A nanobody against a bacterial DUF6678 family protein

The target was a bacterial DUF6678 family protein, possibly one domain of it: METLTLRRYQTDILRNSWICIIFCDPKQNMADLVSRNKARKISNQRNLVALANDTKWKEFFSETKQQGIWLEFKFIDVAEPTKSTQSWVPTGYYIESMEFAPELFVFIEWVRSDDKTLLEIAERIGLVFLSSDKKVTVYGYK

The starting nanobody, numbered sequentially along its chain, was: EVQLVESGGGVVQPGGSLRLSCVASRILVSENIMAWYRQTPGNQRDWLATIRSDGSTGYADSVKGRFTVSRDNAKNTVYLQMNSLRPEDTALYYCRDKSYGYWGQGTLVTVSS

Predicted complex (target, then binder):
Amino acid sequence: METLTLRRYQTDILRNSWICIIFCDPKQNMADLVSRNKARKISNQRNLVALANDTKWKEFFSETKQQGIWLEFKFIDVAEPTKSTQSWVPTGYYIESMEFAPELFVFIEWVRSDDKTLLEIAERIGLVFLSSDKKVTVYGYK
Amino acid sequence: EVQLVESGGGVVQPGGSLRLSCVASRILVSENIMAWYRQTPGNQRDWLATIRSDGSTGYADSVKGRFTVSRDNAKNTVYLQMNSLRPEDTALYYCRDKSYGYWGQGTLVTVSS
């Protein structure tokens, strides 16, 4: 079928409804399913308990963007957290930053900030968090 | 207790400029996340700009390029320079310490011909 390079090239030339068809096609949905299965395998291997879903994360990131909150990200398949960074949701249930490539919410182990506004957001949405004197950590898994 | 006192509000014509000040007590603006918000009647407070302890800044899209947040650590003061003001910038402007969640009392800015 079409390669990613061919899809981008067709999009640039034609600028038509093919953009939606290509990015919404069954191959994209299959890649998401494979990634979600990988996340499930890793969380099971690490004995982690899932504490958040895609809907809560999407609402959370909308609010953190609206409040100008920068976050450290820890992913279940990466040993070290990122440095504090600006982030956004480019599409669907992906999180993106200048510090990392787009990643599915299901890979978020936790996010953290020294901005106490994060506490207000997490509490309102019903996400699991811990607050210390200096940091608020919001958990996807614990 | 922490106090944040905003000043510098007033009446200005469209296209004009205004500089707001926020003097902090009992906290150091150099060590905290400081921000500016604004509020119109009947609405929630909108985030505008943040200056972090390391000096990095961030802005809401609605004010990017027109507003600049800065600080003077020796005076324990945060500033908001507002340029190219529009009637829709009319609001009560608040200083906030986001590290501890404190608010100032606000200063009124009116942009009117």

All structures and effects described here were computed, and none was confirmed by experiment.

The first step was T50I/S99M, after which predicted binding deteriorated sharply. The binder's Thr50, in CDR2, had only grazed target Gly68, and its Ser99, in CDR3, had lain lightly against target Asp114 and Lys116. Both changes replaced a small hydroxyl-bearing side chain with a larger, nonpolar one. The variant had no reliable pose, so crowding was only a possible explanation, and the starting design remained the parent sequence.

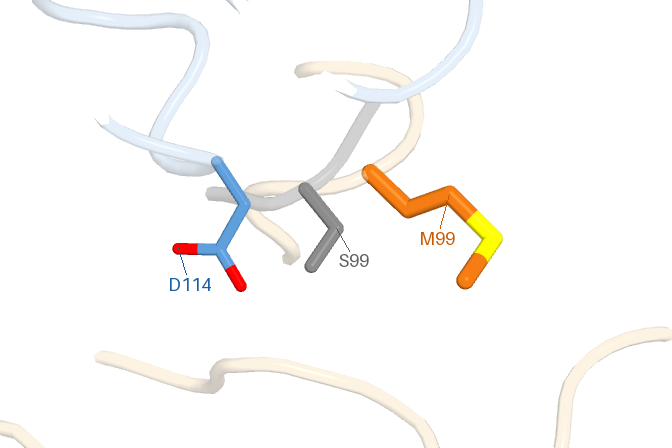
S99M near target Asp114, with the variant laid onto the parent's pose, the old side chain in gray, the new one in orange and target residues in blue. In every panel, a dashed line is a polar contact in that particular model; only those that persist from model to model count as bonds in the text.

When I33L/R52H/K98Y was evaluated, the binder was predicted to bind far more weakly than the parent sequence. Its Ile33, in CDR1, had rested on target Asp114 and Asp115, and its Arg52, in CDR2, on target Trp70. Lys98, in CDR3, had formed a salt bridge with target Asp115 and hydrogen bonds to the backbone of target Gln67 and Lys116, the latter through its own backbone. Tyrosine cannot supply the positive charge, which made position 98 a plausible cause, although no dependable complex emerged to show it.

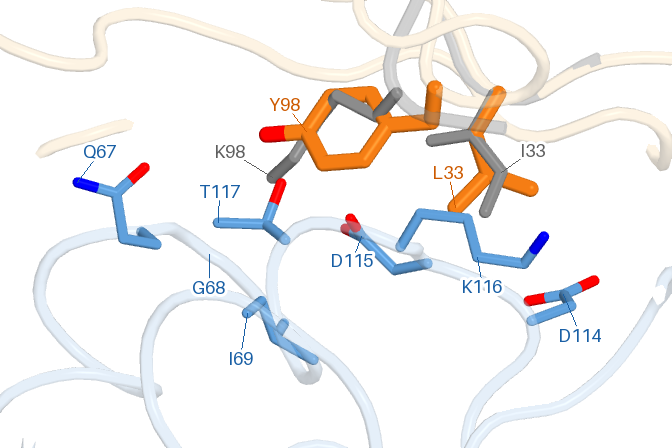
K98Y and I33L laid onto the parent's pose, near target Gln67, Asp114, Asp115 and Lys116.

For I33V/R96G, the predicted result was much poorer binding. The binder's Arg96, in CDR3, had donated a hydrogen bond to target Thr117 and paired its charge with target Glu120, both in a helix. Glycine has no side chain for either task, while valine shortened the binder's reach toward target Asp114 and Asp115. The variant could not be placed with confidence, and the lost arginine seemed the likelier reason.

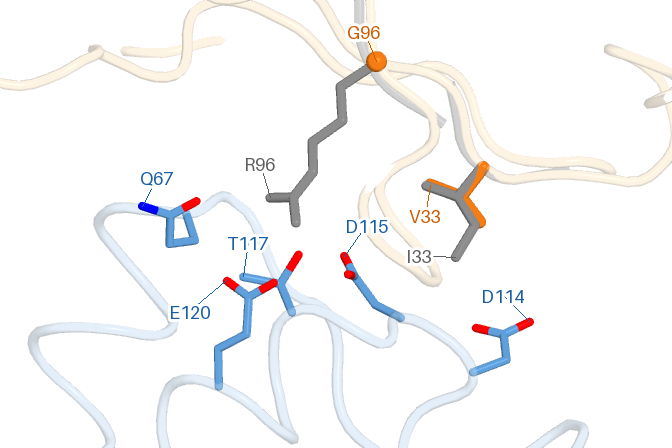
I33V and R96G laid onto the parent's pose, near target Asp114, Asp115, Thr117 and Glu120.

With R52V/K98T, the binder was expected to bind far less tightly. Threonine at binder position 98 was polar, but uncharged and too short to stand in for lysine beside target Asp115. Valine at position 52 offered less length to lay against target Trp70. Either loss could have contributed, and the binding mode was too uncertain to separate them.

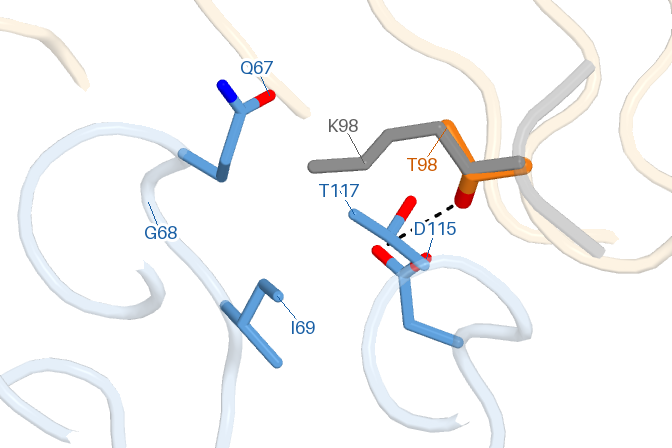
K98T beside target Gln67, Gly68, Asp115 and Thr117.

After I33R/R52H/S99T, modelled binding deteriorated greatly, leaving no trustworthy pose. Arginine at binder position 33 might have seemed a natural partner for target Asp114 and Asp115, but it needs more room than the isoleucine that had packed there. Histidine also altered the binder surface facing target Trp70, and threonine added a branch at position 99. Offering a positive charge to the acidic loop was evidently not enough in this combination.

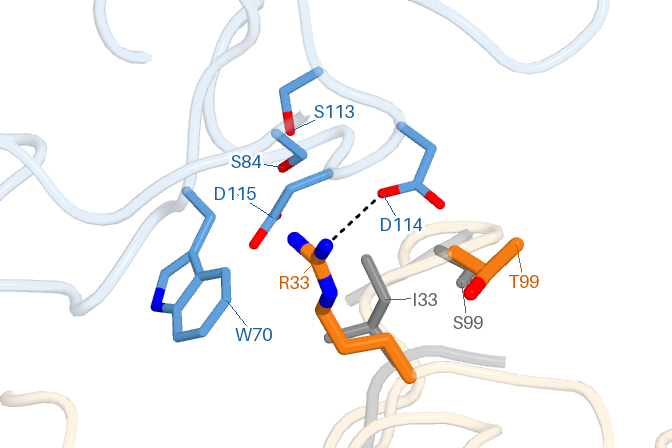
I33R and S99T, with target Trp70, Asp114 and Asp115.

The next step evaluated I33L/K98H, and this binder was predicted to bind much more weakly than the parent sequence. Leucine kept the size and nonpolar character of binder residue 33. Histidine, however, is shorter than lysine and mostly neutral at physiological pH, so it was probably a poor partner for target Asp115. No convincing complex was obtained, and the starting design was still the parent.

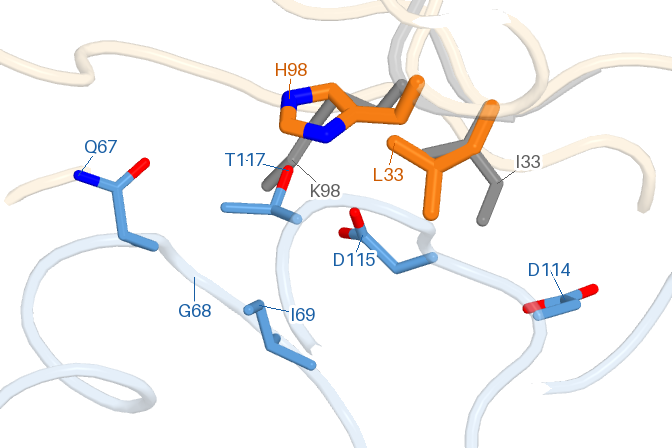
K98H and I33L laid onto the parent's pose, near target Gln67, Asp114 and Asp115.

The predicted result of I33L/T57I was improved binding. The binder's Leu33 packed on target Asp114 and Asp115 just as isoleucine had. In CDR2, Thr57 had made no lasting contact, whereas Ile57 brushed target Trp70 and Gln86, and the binder's unchanged Thr50 now lay against Trp70. The gain may have come from CDR2 settling more closely on the indole ring, though neither change was tested alone. The tolerance of Leu33 here also pointed toward K98H as the harmful change in the previous step. This variant became the parent sequence.

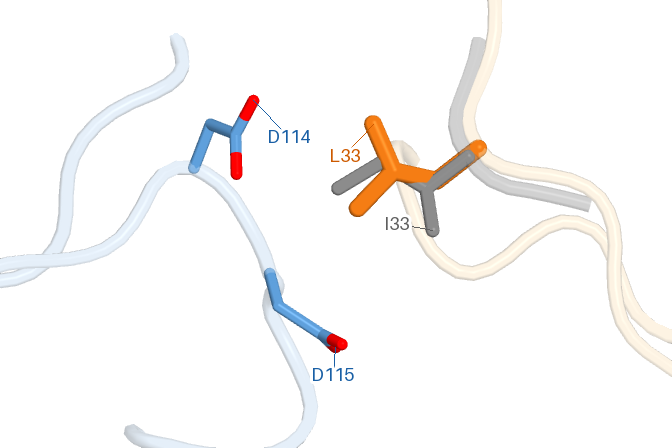
I33L against target Asp114 and Asp115.

With T50L/K98I, the binder was expected to bind far less tightly, and its position on the target became uncertain. Leucine added bulk where the binder's Thr50 already met target Trp70. Isoleucine at binder position 98 could neither pair with target Asp115 nor offer a side-chain hydrogen bond to the backbone of Gln67. Aromatic, polar and aliphatic replacements of Lys98 had now all accompanied large losses, consistent with a need for its long, charged side chain.

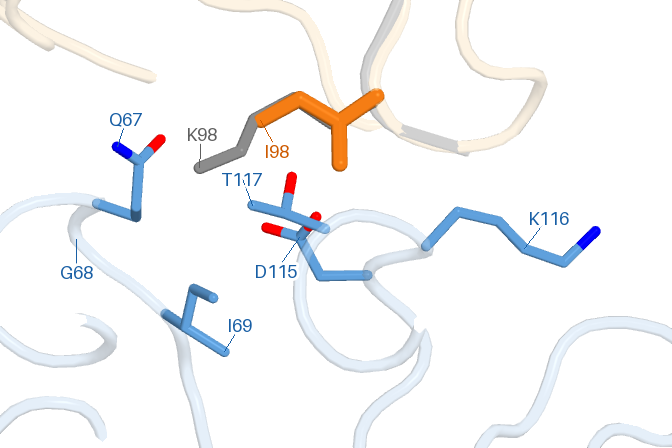
K98I laid onto the parent's pose, near target Gln67, Gly68, Asp115 and Lys116.

Predicted binding after S56D/G58A improved. Both positions lay in the binder's CDR2, and Asp56 kept the contact that serine had made with target Trp70. Gly58 had only skimmed target Trp70 and Gln86, but Ala58 packed against the tryptophan. An added methyl group can fill a small gap and restrain a flexible backbone, which offered a reasonable account of the gain, although the aspartate may have shared in it. Both changes were carried forward.

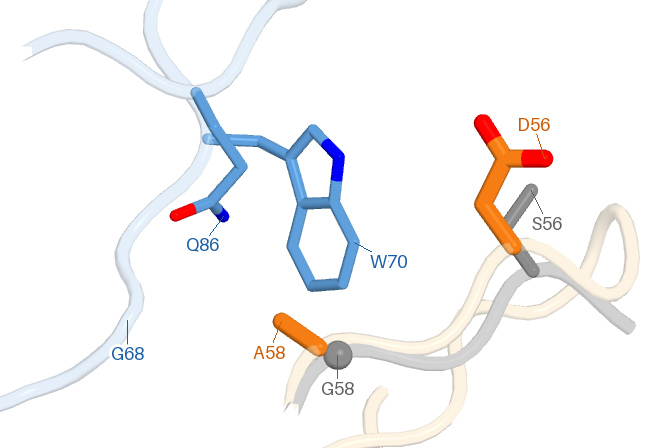
G58A and S56D, with target Gly68, Trp70 and Gln86.

On evaluation of R96K/S99P, the binder was predicted to bind far more weakly than the parent sequence. Lysine preserved the charge at binder position 96 but lacked the broad guanidinium group that had engaged target Thr117 and Glu120 together. Proline at position 99 could have distorted the backbone beside the binder's Lys98, which was hydrogen-bonded to that of target Lys116. Without a reliable pose, the step could not establish whether lysine alone would have served.

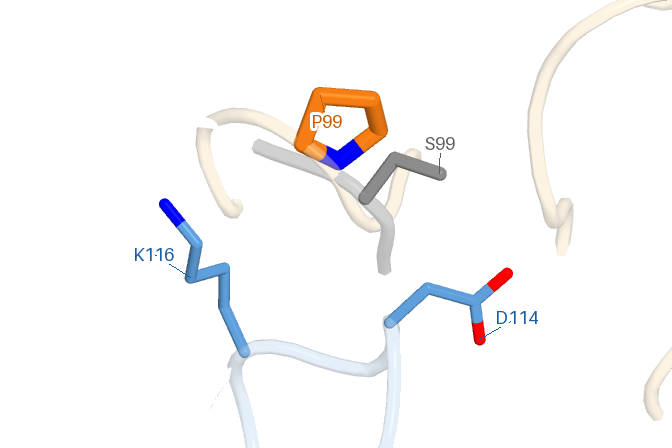
S99P laid onto the parent's pose, near target Asp114 and Lys116.

For R52Q/S53D, the prediction was poorer binding. The binder's Gln52 still packed on target Trp70, as arginine had. Ser53, previously without a steady contact, became an aspartate close to target Asp114. Repulsion between these like charges was the most apparent explanation, perhaps compounded by removal of the neighboring positive charge, and the parent sequence was retained.

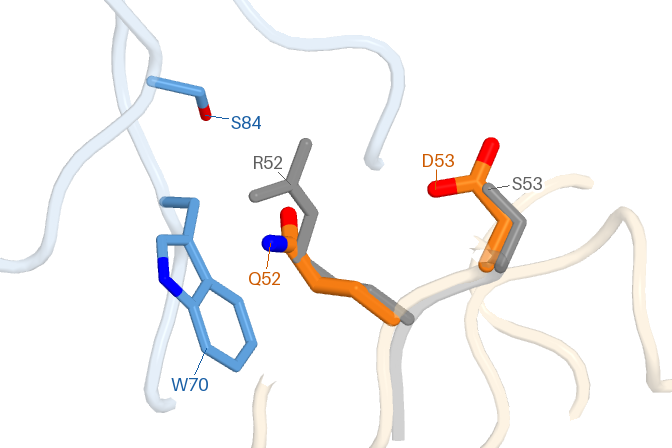
R52Q and S53D, with target Trp70 and Ser84.

With D56H/A58Y/R96Y, the binder was expected to bind much less tightly. Binder residues 56 and 58 had both rested on target Trp70, and each now carried a ring, with tyrosine far larger than the alanine it replaced. Tyrosine at position 96 also gave up the salt bridge to target Glu120. Crowding and lost charge pairing were both plausible, but no credible complex was available to distinguish them.

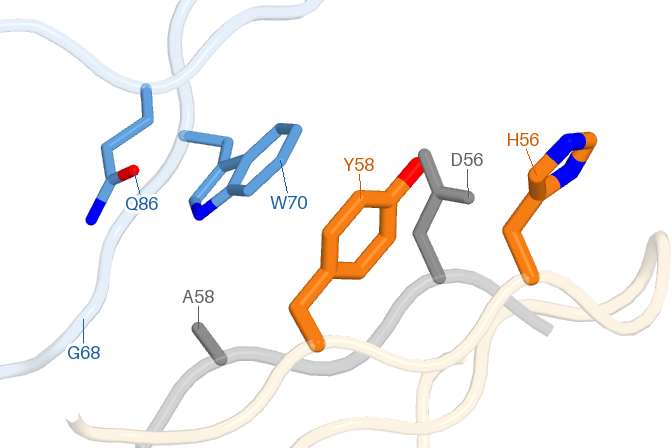
A58Y and D56H, with target Gly68, Trp70 and Gln86.

Computed binding after L33S/R52K/D56Y deteriorated steeply, and the pose was no longer dependable. Serine removed most of the nonpolar surface that binder residue 33 had laid over target Asp114 and Asp115. Lysine and tyrosine meanwhile reshaped the CDR2 face that met target Trp70. Lost packing on one side and excess bulk on the other could each have mattered.

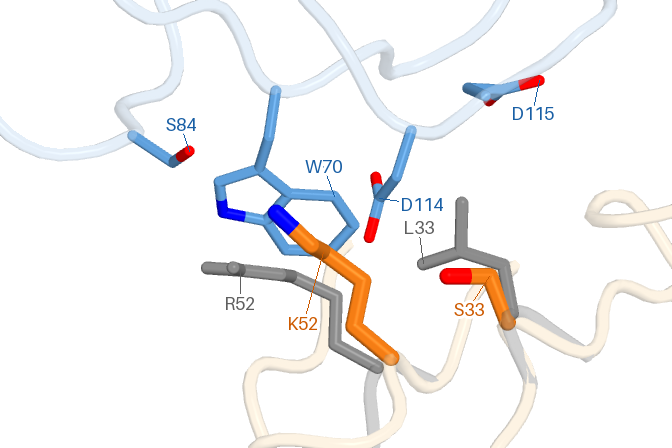
R52K and L33S laid onto the parent's pose, near target Trp70, Asp114 and Asp115.

When T50V/A58V was evaluated, the binder was predicted to bind far more weakly than the parent sequence, with no well-defined pose. Both binder positions had packed on target Trp70. Valine closely matches threonine in shape but lacks its hydroxyl, and it is appreciably wider than alanine. The result suggested that this surface needed a polar group at 50, a very small residue at 58, or both.

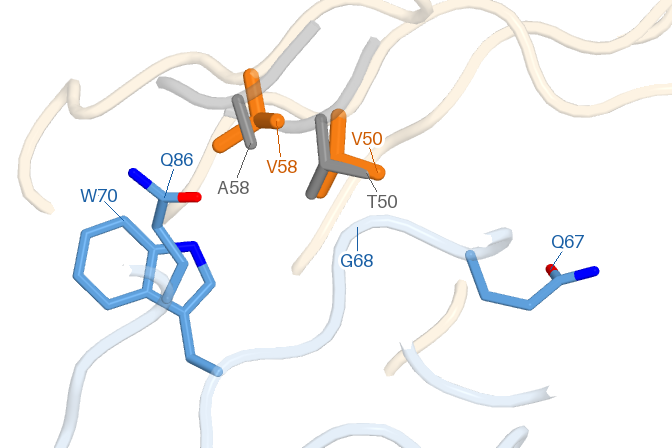
A58V and T50V, with target Gln67, Gly68, Trp70 and Gln86.

The predicted result of L33I/R52I/Y100D was improved binding. The binder's restored Ile33 kept the packing on target Asp114 and Asp115, and Ile52 lay on target Trp70, showing that this contact did not require a charge. In CDR3, Asp100 only grazed target Lys116, as tyrosine had, so any attraction between them was conjectural. The binder's Thr50 gained a hydrogen bond to the backbone of target Gly68, something none of its earlier nonpolar replacements could have made through the side chain. No single change could be credited, and all were carried forward.

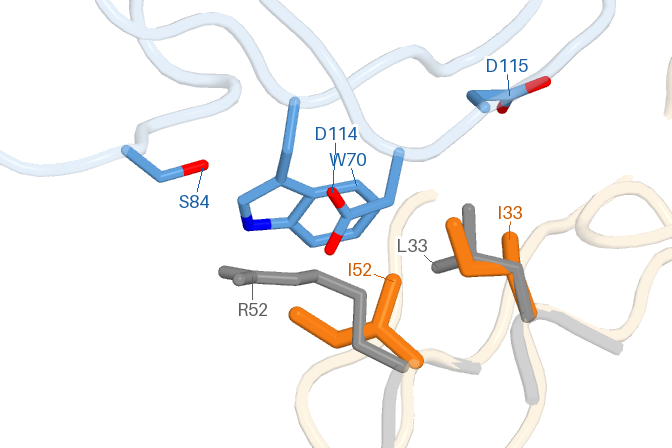
L33I and R52I, with target Trp70, Ser84, Asp114 and Asp115.

This variant was the best overall. It differed from the start by R52I/S56D/T57I/G58A/Y100D, had a confidently modelled interface and was predicted to bind far better. Its sequence was: EVQLVESGGGVVQPGGSLRLSCVASRILVSENIMAWYRQTPGNQRDWLATIISDGDIAYADSVKGRFTVSRDNAKNTVYLQMNSLRPEDTALYYCRDKSDGYWGQGTLVTVSS

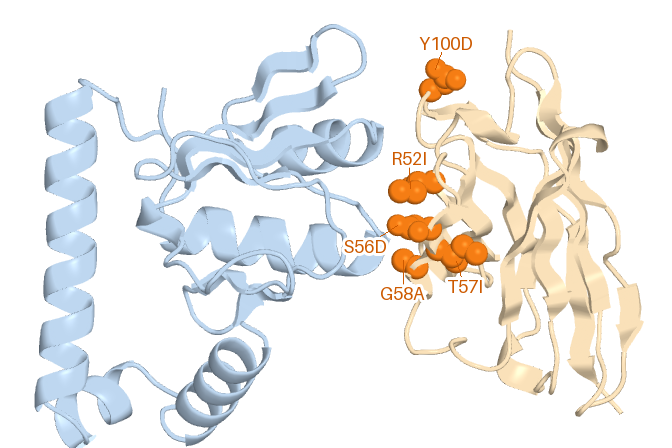
The whole final complex, with the target in pale blue, the binder in pale orange and the side chains that differ from the start as orange spheres.

The predictions favored a binder that met this target's acidic residues with long, positive side chains: Arg96 for target Thr117 and Glu120, and Lys98 for target Asp115 and the backbone of Gln67 and Gly68. Every variant that replaced either fared far worse, though always with other changes present. Isoleucine or leucine suited binder position 33, over target Asp114 and Asp115. In the framework, which was never varied, Tyr37 hydrogen-bonded to target Gln67 and Trp47 covered target Gln66 through Gly68.

Around target Trp70, the predictions favored a close fit from modestly sized binder residues: Thr50 with its hydroxyl, Ile52, Asp56 and a small Ala58, with Ile57 alongside. They disfavored combinations that put nonpolar residues at 50, rings at 56, anything larger than alanine at 58, a replacement for Ser99, or a negative charge at 53 near target Asp114.